A binder to this site on chicken RecQ-mediated genome instability protein 2 faces a mixed chemical problem. It must cover the nonpolar side chains of a helix studded with glutamates, whose charges need water or hydrogen-bond partners, while also fitting nearby strands and loops that carry hydrophobic and basic residues.

Target sequence: MAGEAASPPLKVLAAQLRAAGRGAGGTWRLSRTETGRAPLCLRAVWMQGTVLQVERGGGGSARLRDGSGHFTVLGVEDVPRGRPCLSAGKYVMVMGMVRACSPEPVLRAIKMTDLSENPVHEEMWGLEVEELHRVIP

Starting nanobody sequence: QLQLVESGGGLVQAGGSLRLSCTASGSTGPMGWFRQGPGKEREFVAVISSSEGYTYYVDSVKGRFTISRDNAKNTLYLQMNSLKSEDTAVYYCAAVLWSDGDVYSYWGKGTRVTVSS

Modelled complex:
Amino acid sequence: MAGEAASPPLKVLAAQLRAAGRGAGGTWRLSRTETGRAPLCLRAVWMQGTVLQVERGGGGSARLRDGSGHFTVLGVEDVPRGRPCLSAGKYVMVMGMVRACSPEPVLRAIKMTDLSENPVHEEMWGLEVEELHRVIP
Amino acid sequence: QLQLVESGGGLVQAGGSLRLSCTASGSTGPMGWFRQGPGKEREFVAVISSSEGYTYYVDSVKGRFTISRDNAKNTLYLQMNSLKSEDTAVYYCAAVLWSDGDVYSYWGKGTRVTVSS
Repeated sequence: MAGEAASPPLKVLAAQLRAAGRGAGGTWRLSRTETGRAPLCLRAVWMQGTVLQVERGGGGSARLRDGSGHFTVLGVEDVPRGRPCLSAGKYVMVMGMVRACSPEPVLRAIKMTDLSENPVHEEMWGLEVEELHRVIP
Repeated sequence: QLQLVESGGGLVQAGGSLRLSCTASGSTGPMGWFRQGPGKEREFVAVISSSEGYTYYVDSVKGRFTISRDNAKNTLYLQMNSLKSEDTAVYYCAAVLWSDGDVYSYWGKGTRVTVSS
């Protein structure tokens, strides 16, 4: 019987991914030992950030920054609504699969959304991440 | 379509207090207050998380303003104490809602606060 195949994407910050370790079976894990909670599995994630740089071609990539650090997103030209997100200064949300965590986190994009029109998203993001990590058993 | 309705604005003397309310037409995620003063860009005031009261404030209001929420009534509050003329603005309620794997944001129409010296 397969394990849980369809965990919801985890909201995370760049620094949290950068600090992730390898668990058994080669998955990325975020430790919560300081609060005594089980590690979080880092497969599919939600991240938000400001676009710093875009490279075209080969499915495209973008380098982003949230308040905690930098991360890179691959395949940004190949996803729905990705192209409107692809200029410096845009504040965007990305759902993606974690491809690497250090020295800088890398995602493969699945979905992107331009959030630039409403500054509430950026102001809320850190709180959304913190709240989610607290409520997950 | 989520709707947000602010109330509680008005005219108040400097040093006074007001309490703003914002009622949502349904459950939301995080909520917050923004304001736009005369001739200024809209600026962040305070935000609160969905359920645990995680909060964050712009430095200029820390210690004077308190954000809170009552999720049973779908209502957000801003208690504003020690008001200054610089607090004069239209105050807007904002909310974030996650639905069907997407994130949405909503604004109220605003409530006017005027602080007279």

Numbering is sequential along each chain. All structures and binding effects here are computed, not measured.

Initially, the binder's Phe34, Phe44, Val47, Ala94 and Val96 lie along the target's helical stretch from Pro119 to Leu127. Binder Ser50 and Ser51 hydrogen-bond to target Glu131. In CDR3, the binder's third variable loop, Trp98 nestles among target Lys11, Trp46, Met93 and Trp125, and binder Asp102 pairs with target Lys111. Each candidate is made from, and compared with, the best design so far, called the template. All mutations are in the binder.

## Candidate 1

Problem: What does p.Pro30Ala do in CDR1?

Solution: Predicted binding is about the same, and the template stays. Proline touches target Met124 and Glu128, whereas alanine reaches only Met124. The ring's extra reach appears dispensable here.

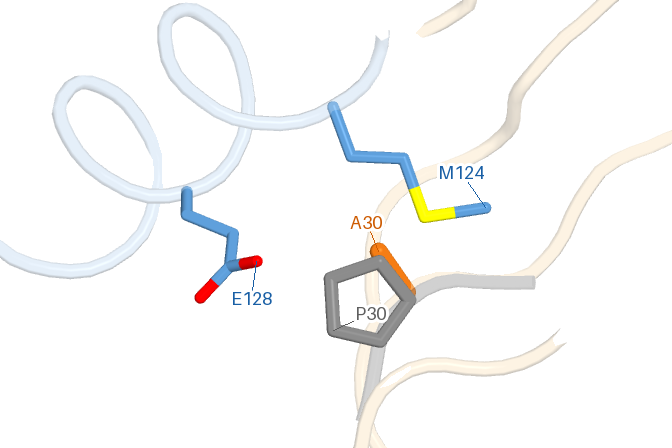
The p.Pro30Ala site beside target Met124 and Glu128, with the old side chain gray, the new one orange and target residues blue. The close-ups each come from a single predicted structure, whose polar contacts are dashed; some don't hold up in repeat predictions, and the text doesn't count them.

## Candidate 2

Problem: How does p.Val96Thr, which swaps a methyl for a hydroxyl early in CDR3, fare?

Solution: This is a better predicted binder and becomes the template. Threonine keeps valine's contact with target Val120 but loses His121. Binder Tyr54 replaces Val47 against target Leu127, and binder Ser50 loses its hydrogen bonds to target Glu131. These changes do not readily explain the gain.

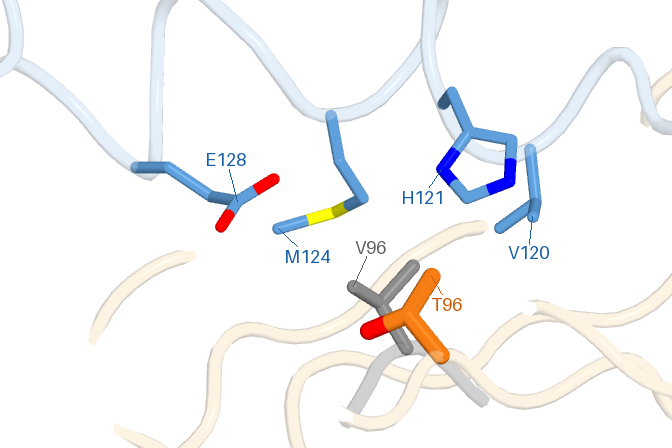
The p.Val96Thr site with target Val120, His121, Met124 and Glu128.

## Candidate 3

Problem: What follows when p.Val103Pro constrains the CDR3 backbone?

Solution: The result is a poorer predicted binder and is dropped. Proline retains target Leu115 and His121 but loses Met93. The pose shifts, and binder Phe34 leaves target Pro119 and Val120, suggesting that in this sequence the ring disturbs how the nanobody sits.

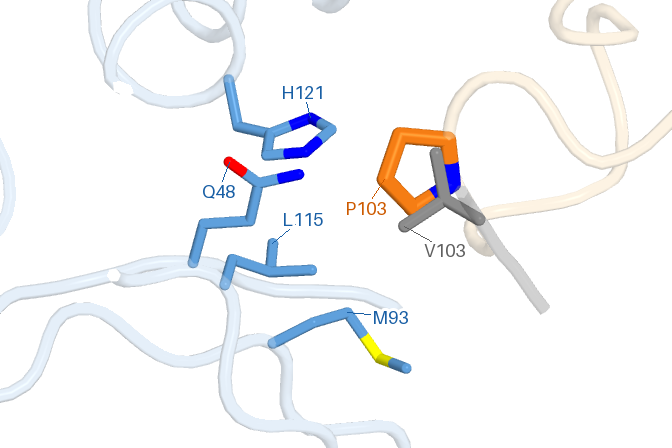
The p.Val103Pro site with target Gln48, Met93, Leu115 and His121.

## Candidate 4

Problem: Does removing a hydroxyl late in CDR3 with p.Ser105Ala matter?

Solution: The candidate is a comparable predicted binder, so the template stands. Alanine gives up serine's hydrogen bonds to target Asn118 and His121 while still touching both. Binder Ser50 regains its bonds to target Glu131, which may compensate.

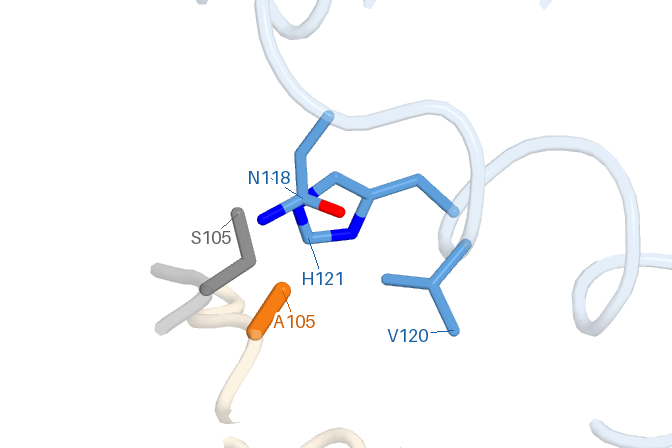
The p.Ser105Ala site with target Asn118, Val120 and His121.

## Candidate 5

Problem: What comes of changing CDR2 and CDR3 together with p.Glu52Ser + p.Val103Pro + p.Tyr104Lys + p.Ser105Ala?

Solution: The combination is a slightly better predicted binder, and all four mutations join Thr96 in the template. Binder Glu52 has no stable partner, but serine hydrogen-bonds to target Glu130 and touches Arg134. Removing a negative charge near an acidic helix plausibly helps. Binder Pro103 now preserves valine's contacts with target Met93, Leu115 and His121. Binder Lys104, like tyrosine, only grazes target His121, and binder Ala105 keeps just a contact with target Asn118. No single mutation can take the credit.

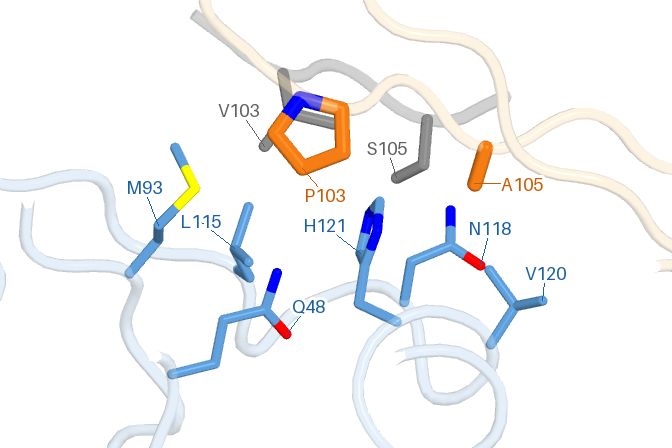
The p.Val103Pro + p.Ser105Ala sites with target Met93, Leu115, Asn118 and His121.

## Candidate 6

Problem: How does an aromatic ring just after CDR1, from p.Met31Tyr, affect the design?

Solution: Predicted binding hardly moves, and methionine stays. Either side chain merely brushes target Met124, so the position seems peripheral to the interface.

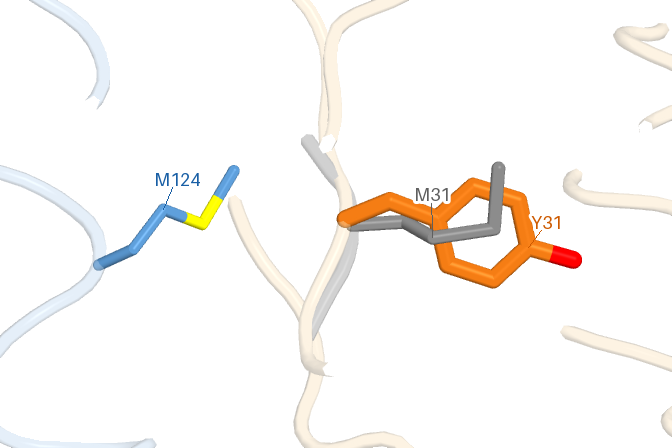
The p.Met31Tyr site with target Met124.

## Candidate 7

Problem: What is the effect of p.Ser52Gly + p.Thr96Asn + p.Ser99Leu + p.Asp102Tyr across CDR2 and CDR3?

Solution: This is a similar predicted binder and is not adopted. Binder Gly52 loses serine's hold on target Glu130 and Arg134. Binder Asn96 keeps the contact with target Met124 and the hydrogen bond to Glu128 that threonine makes in this template, but loses Val120. Binder position 99 stays unengaged. Binder Tyr102 trades salt bridges with target Arg81 and Lys111 for packing against Met93, while still touching Thr113. That packing, with renewed bonds from binder Ser51 to target Glu131, may offset the losses.

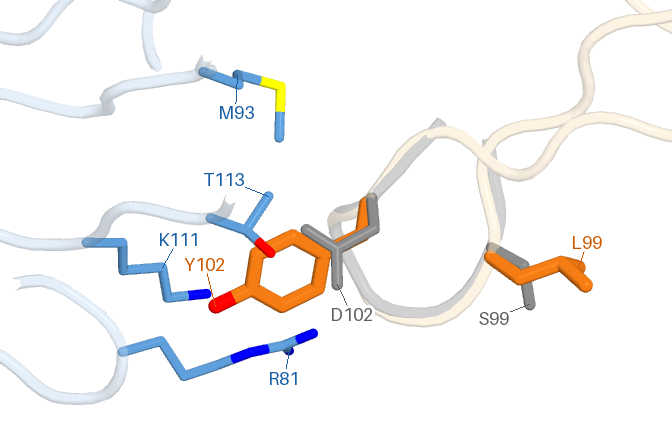
The p.Ser99Leu + p.Asp102Tyr sites with target Arg81, Met93, Lys111 and Thr113.

## Candidate 8

Problem: What happens when p.Ser52Glu + p.Thr96Val + p.Pro103Val + p.Lys104Tyr restores four starting loop residues?

Solution: A poorer predicted binder results, and the template holds. Binder Glu52 disengages from target Glu130 and Arg134, and binder Val96 cannot hydrogen-bond to target Glu128. Binder positions 103 and 104 keep their partners. Charge repulsion at position 52 could contribute, but the four effects cannot be separated.

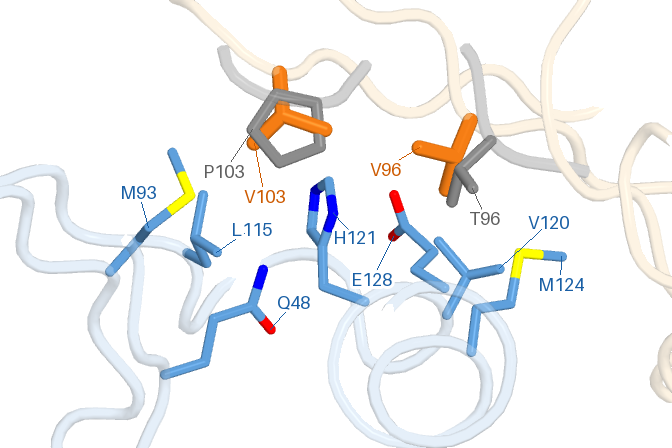
The p.Thr96Val + p.Pro103Val sites with target Met93, Leu115, Val120, His121, Met124 and Glu128.

## Candidate 9

Problem: How does p.Val47Tyr, enlarging a framework residue just before CDR2, turn out?

Solution: It is a slightly poorer predicted binder and is set aside. Tyrosine retains target Met124 and Leu127, adds Glu128 and hydrogen-bonds to Glu131. However, binder Phe34 loses target Pro119 and Val120. The bulky ring may win local contacts at the expense of fit elsewhere.

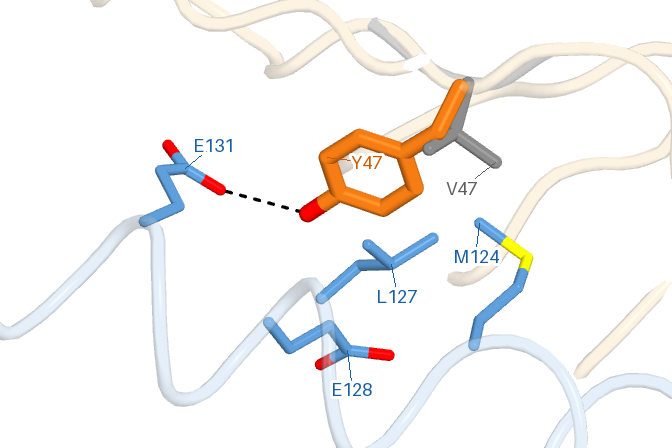
The p.Val47Tyr site with target Met124, Leu127, Glu128 and Glu131, the old binder overlaid on the new pose.

## Candidate 10

Problem: What does p.Ser52Asp + p.Ala94Tyr + p.Thr96Ser + p.Ala105His do in CDR2 and at both ends of CDR3?

Solution: The candidate is a far poorer predicted binder and is discarded. It cannot be placed reliably on the target, so its contacts are unknown. In the template, binder Ala94 and Ala105 sit against target Val120 and Asn118, where large rings might be awkward. The hydrogen bonds from binder Ser52 and Thr96 to target Glu130 and Glu128 are also at stake, leaving the cause unresolved.

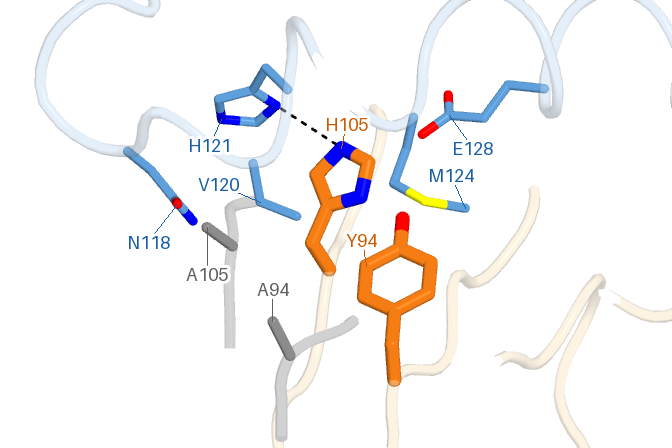
The p.Ala94Tyr + p.Ala105His sites with target Asn118, Val120, His121 and Met124.

## Candidate 11

Problem: What does the CDR3 reversion p.Thr96Val do alone?

Solution: It gives a better predicted binder, which becomes the template. Valine forfeits the hydrogen bond to target Glu128 but adds His121 to its contacts with Val120 and Met124. Nonpolar packing may suit the remodelled loop. Since the opposite mutation helps in candidate 2, the preference appears to depend on the surrounding binder sequence.

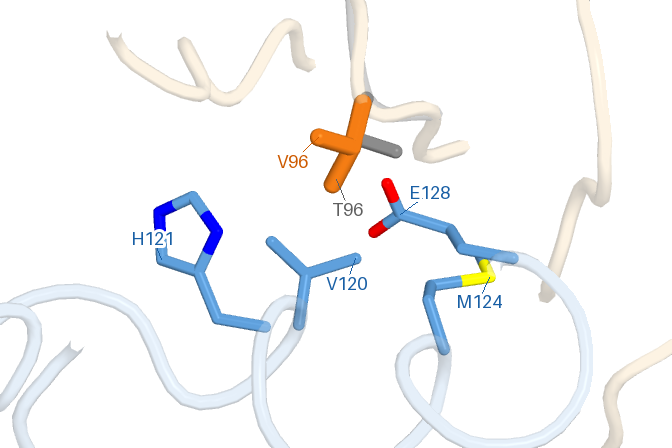
The p.Thr96Val site with target Val120, His121, Met124 and Glu128.

## Candidate 12

Problem: How does this template respond to p.Pro103Val in CDR3?

Solution: The mutant is a far poorer predicted binder, so proline stays. Both residues meet target Met93, Leu115 and His121, so local contacts do not explain the drop. Farther away, binder Pro30 and Ser49 lose target Leu127. Proline may set a useful loop shape here, although candidate 3 shows that its predicted benefit depends on other binder residues.

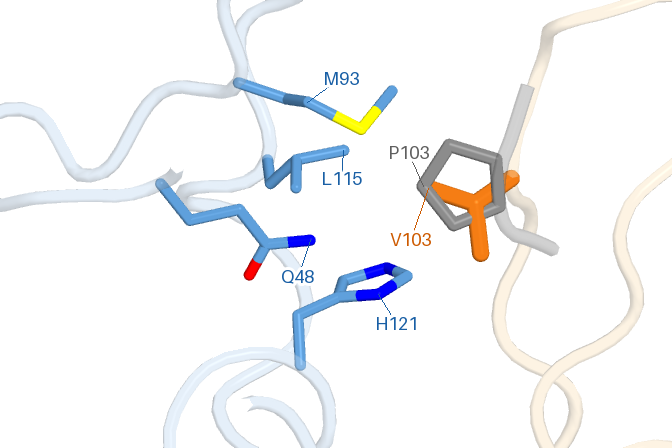
The p.Pro103Val site with target Gln48, Met93, Leu115 and His121.

## Candidate 13

Problem: What results from p.Met31Ile + p.Ser50Arg + p.Ala94Tyr + p.Asp102Gln, in or beside all three loops?

Solution: This is a far poorer predicted binder and is not kept. Binder Arg50 retains the backbone hydrogen bond to target Glu131 but loses the side-chain one. Neutral binder Gln102 still bonds to target Thr113 but forfeits the salt bridges with Arg81 and Lys111. Binder Tyr94 reaches target Met124 as well as Val120, while binder Val47 loses that methionine, and binder position 31 remains marginal. Lost polar pairing and crowding are both plausible causes.

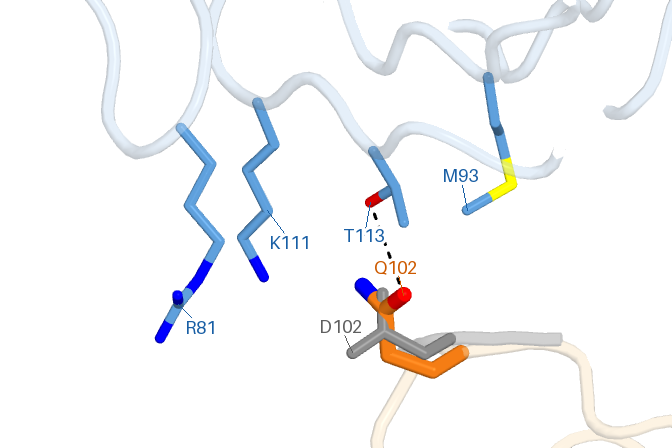
The p.Asp102Gln site with target Arg81, Met93, Lys111 and Thr113.

## Candidate 14

Problem: What does a longer polar side chain, from p.Ala105Gln, do late in CDR3?

Solution: It makes a poorer predicted binder, and alanine remains. Glutamine keeps target Asn118, adds Val120 and hydrogen-bonds to His121. Meanwhile, binder Ala94 loses target Val120, and binder Trp107 loses target Pro119. The extra length may displace neighbouring packing.

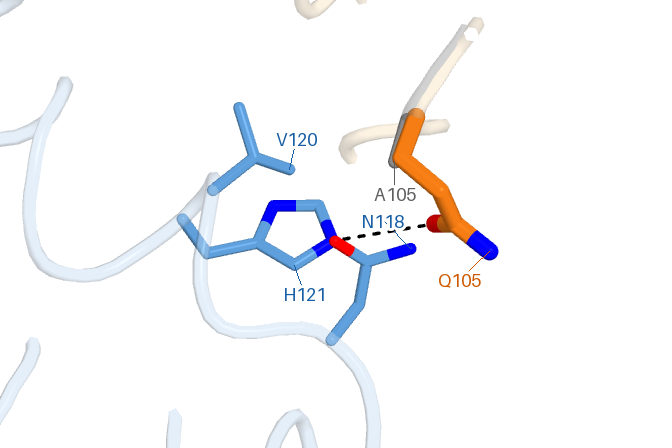
The p.Ala105Gln site with target Asn118, Val120 and His121.

## Candidate 15

Problem: How does the framework mutation p.Val47Met compare?

Solution: The candidate is about as good a predicted binder, leaving the template unchanged. Methionine covers target Met124 and Leu127 just as valine does. A flexible nonpolar chain probably adapts to this patch more easily than tyrosine's ring.

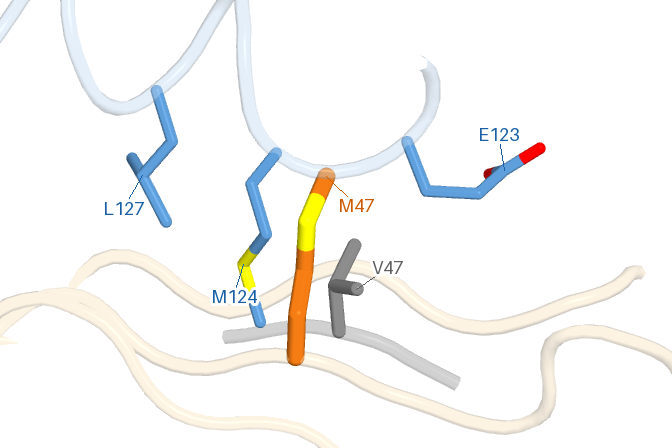
The p.Val47Met site with target Glu123, Met124 and Leu127.

## Candidate 16

Problem: What follows from p.Gly32Tyr + p.Val47Lys + p.Ser50Tyr + p.Lys104Ser, spanning framework and loops?

Solution: The outcome is a far poorer predicted binder, and the template stays. No dependable binding geometry emerges, so explanations are tentative. Binder Lys47 puts charge where valine covers target Met124 and Leu127, and binder Tyr50 replaces a small partner for target Glu131. Binder positions 32 and 104 scarcely reach the target in the template, though a ring replacing glycine could cause crowding.

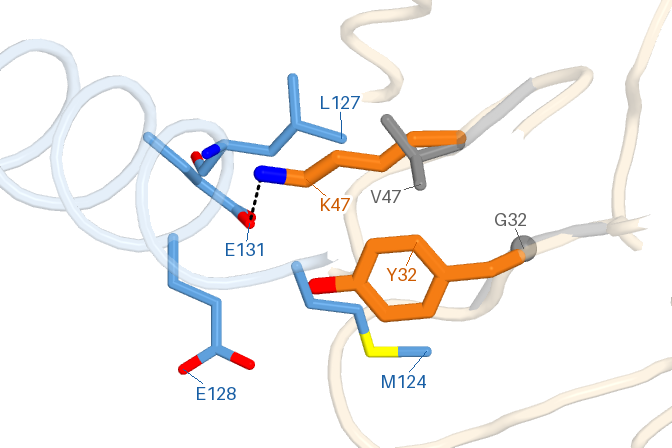
The p.Gly32Tyr + p.Val47Lys sites with target Met124, Leu127, Glu128 and Glu131, the old binder overlaid on the new pose.

## What the predictions favor

The best design is candidate 11, a far better predicted binder than the start, with a confidently modelled interface. It carries p.Glu52Ser + p.Val103Pro + p.Tyr104Lys + p.Ser105Ala, with position 96 back at valine.

Final sequence: QLQLVESGGGLVQAGGSLRLSCTASGSTGPMGWFRQGPGKEREFVAVISSSSGYTYYVDSVKGRFTISRDNAKNTLYLQMNSLKSEDTAVYYCAAVLWSDGDPKAYWGKGTRVTVSS

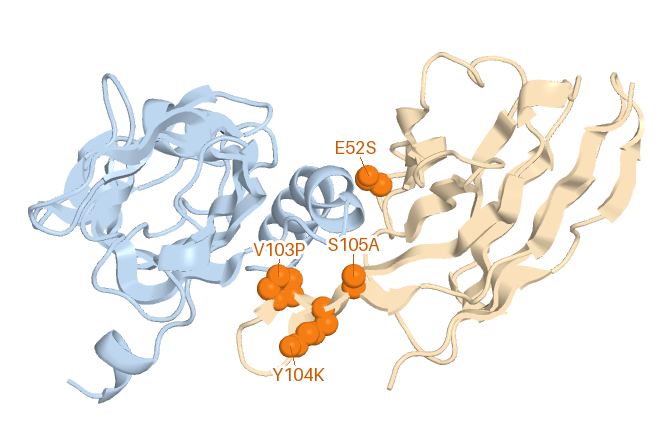
The final complex, with the target pale blue, the binder pale orange and side chains that differ from the start as orange spheres.

The predictions favor close nonpolar cover of the target helix: binder Phe34, Ala94 and Val96 around target Val120, and valine or methionine at binder position 47 against target Met124 and Leu127. Binder Trp98, never varied, and Pro103 extend that cover to target Met93. Pro103 and Val96 are favored in the final sequence, but neither is preferred in every background.

At the polar edges, the favored design uses serines at binder positions 50 and 52 beside target Glu131 and Arg134. Binder Asp102 pairs with target Arg81 and Lys111, although tyrosine is tolerated in one combination.

The predictions favor keeping binder position 105 small and avoiding tyrosine at 47. More tentatively, since the evidence comes from combined mutations, they argue against acids at 52, charge at 47 and bulk at 32, 50 or 94. An added hydrogen bond does not ensure better predicted binding when neighbouring packing is lost.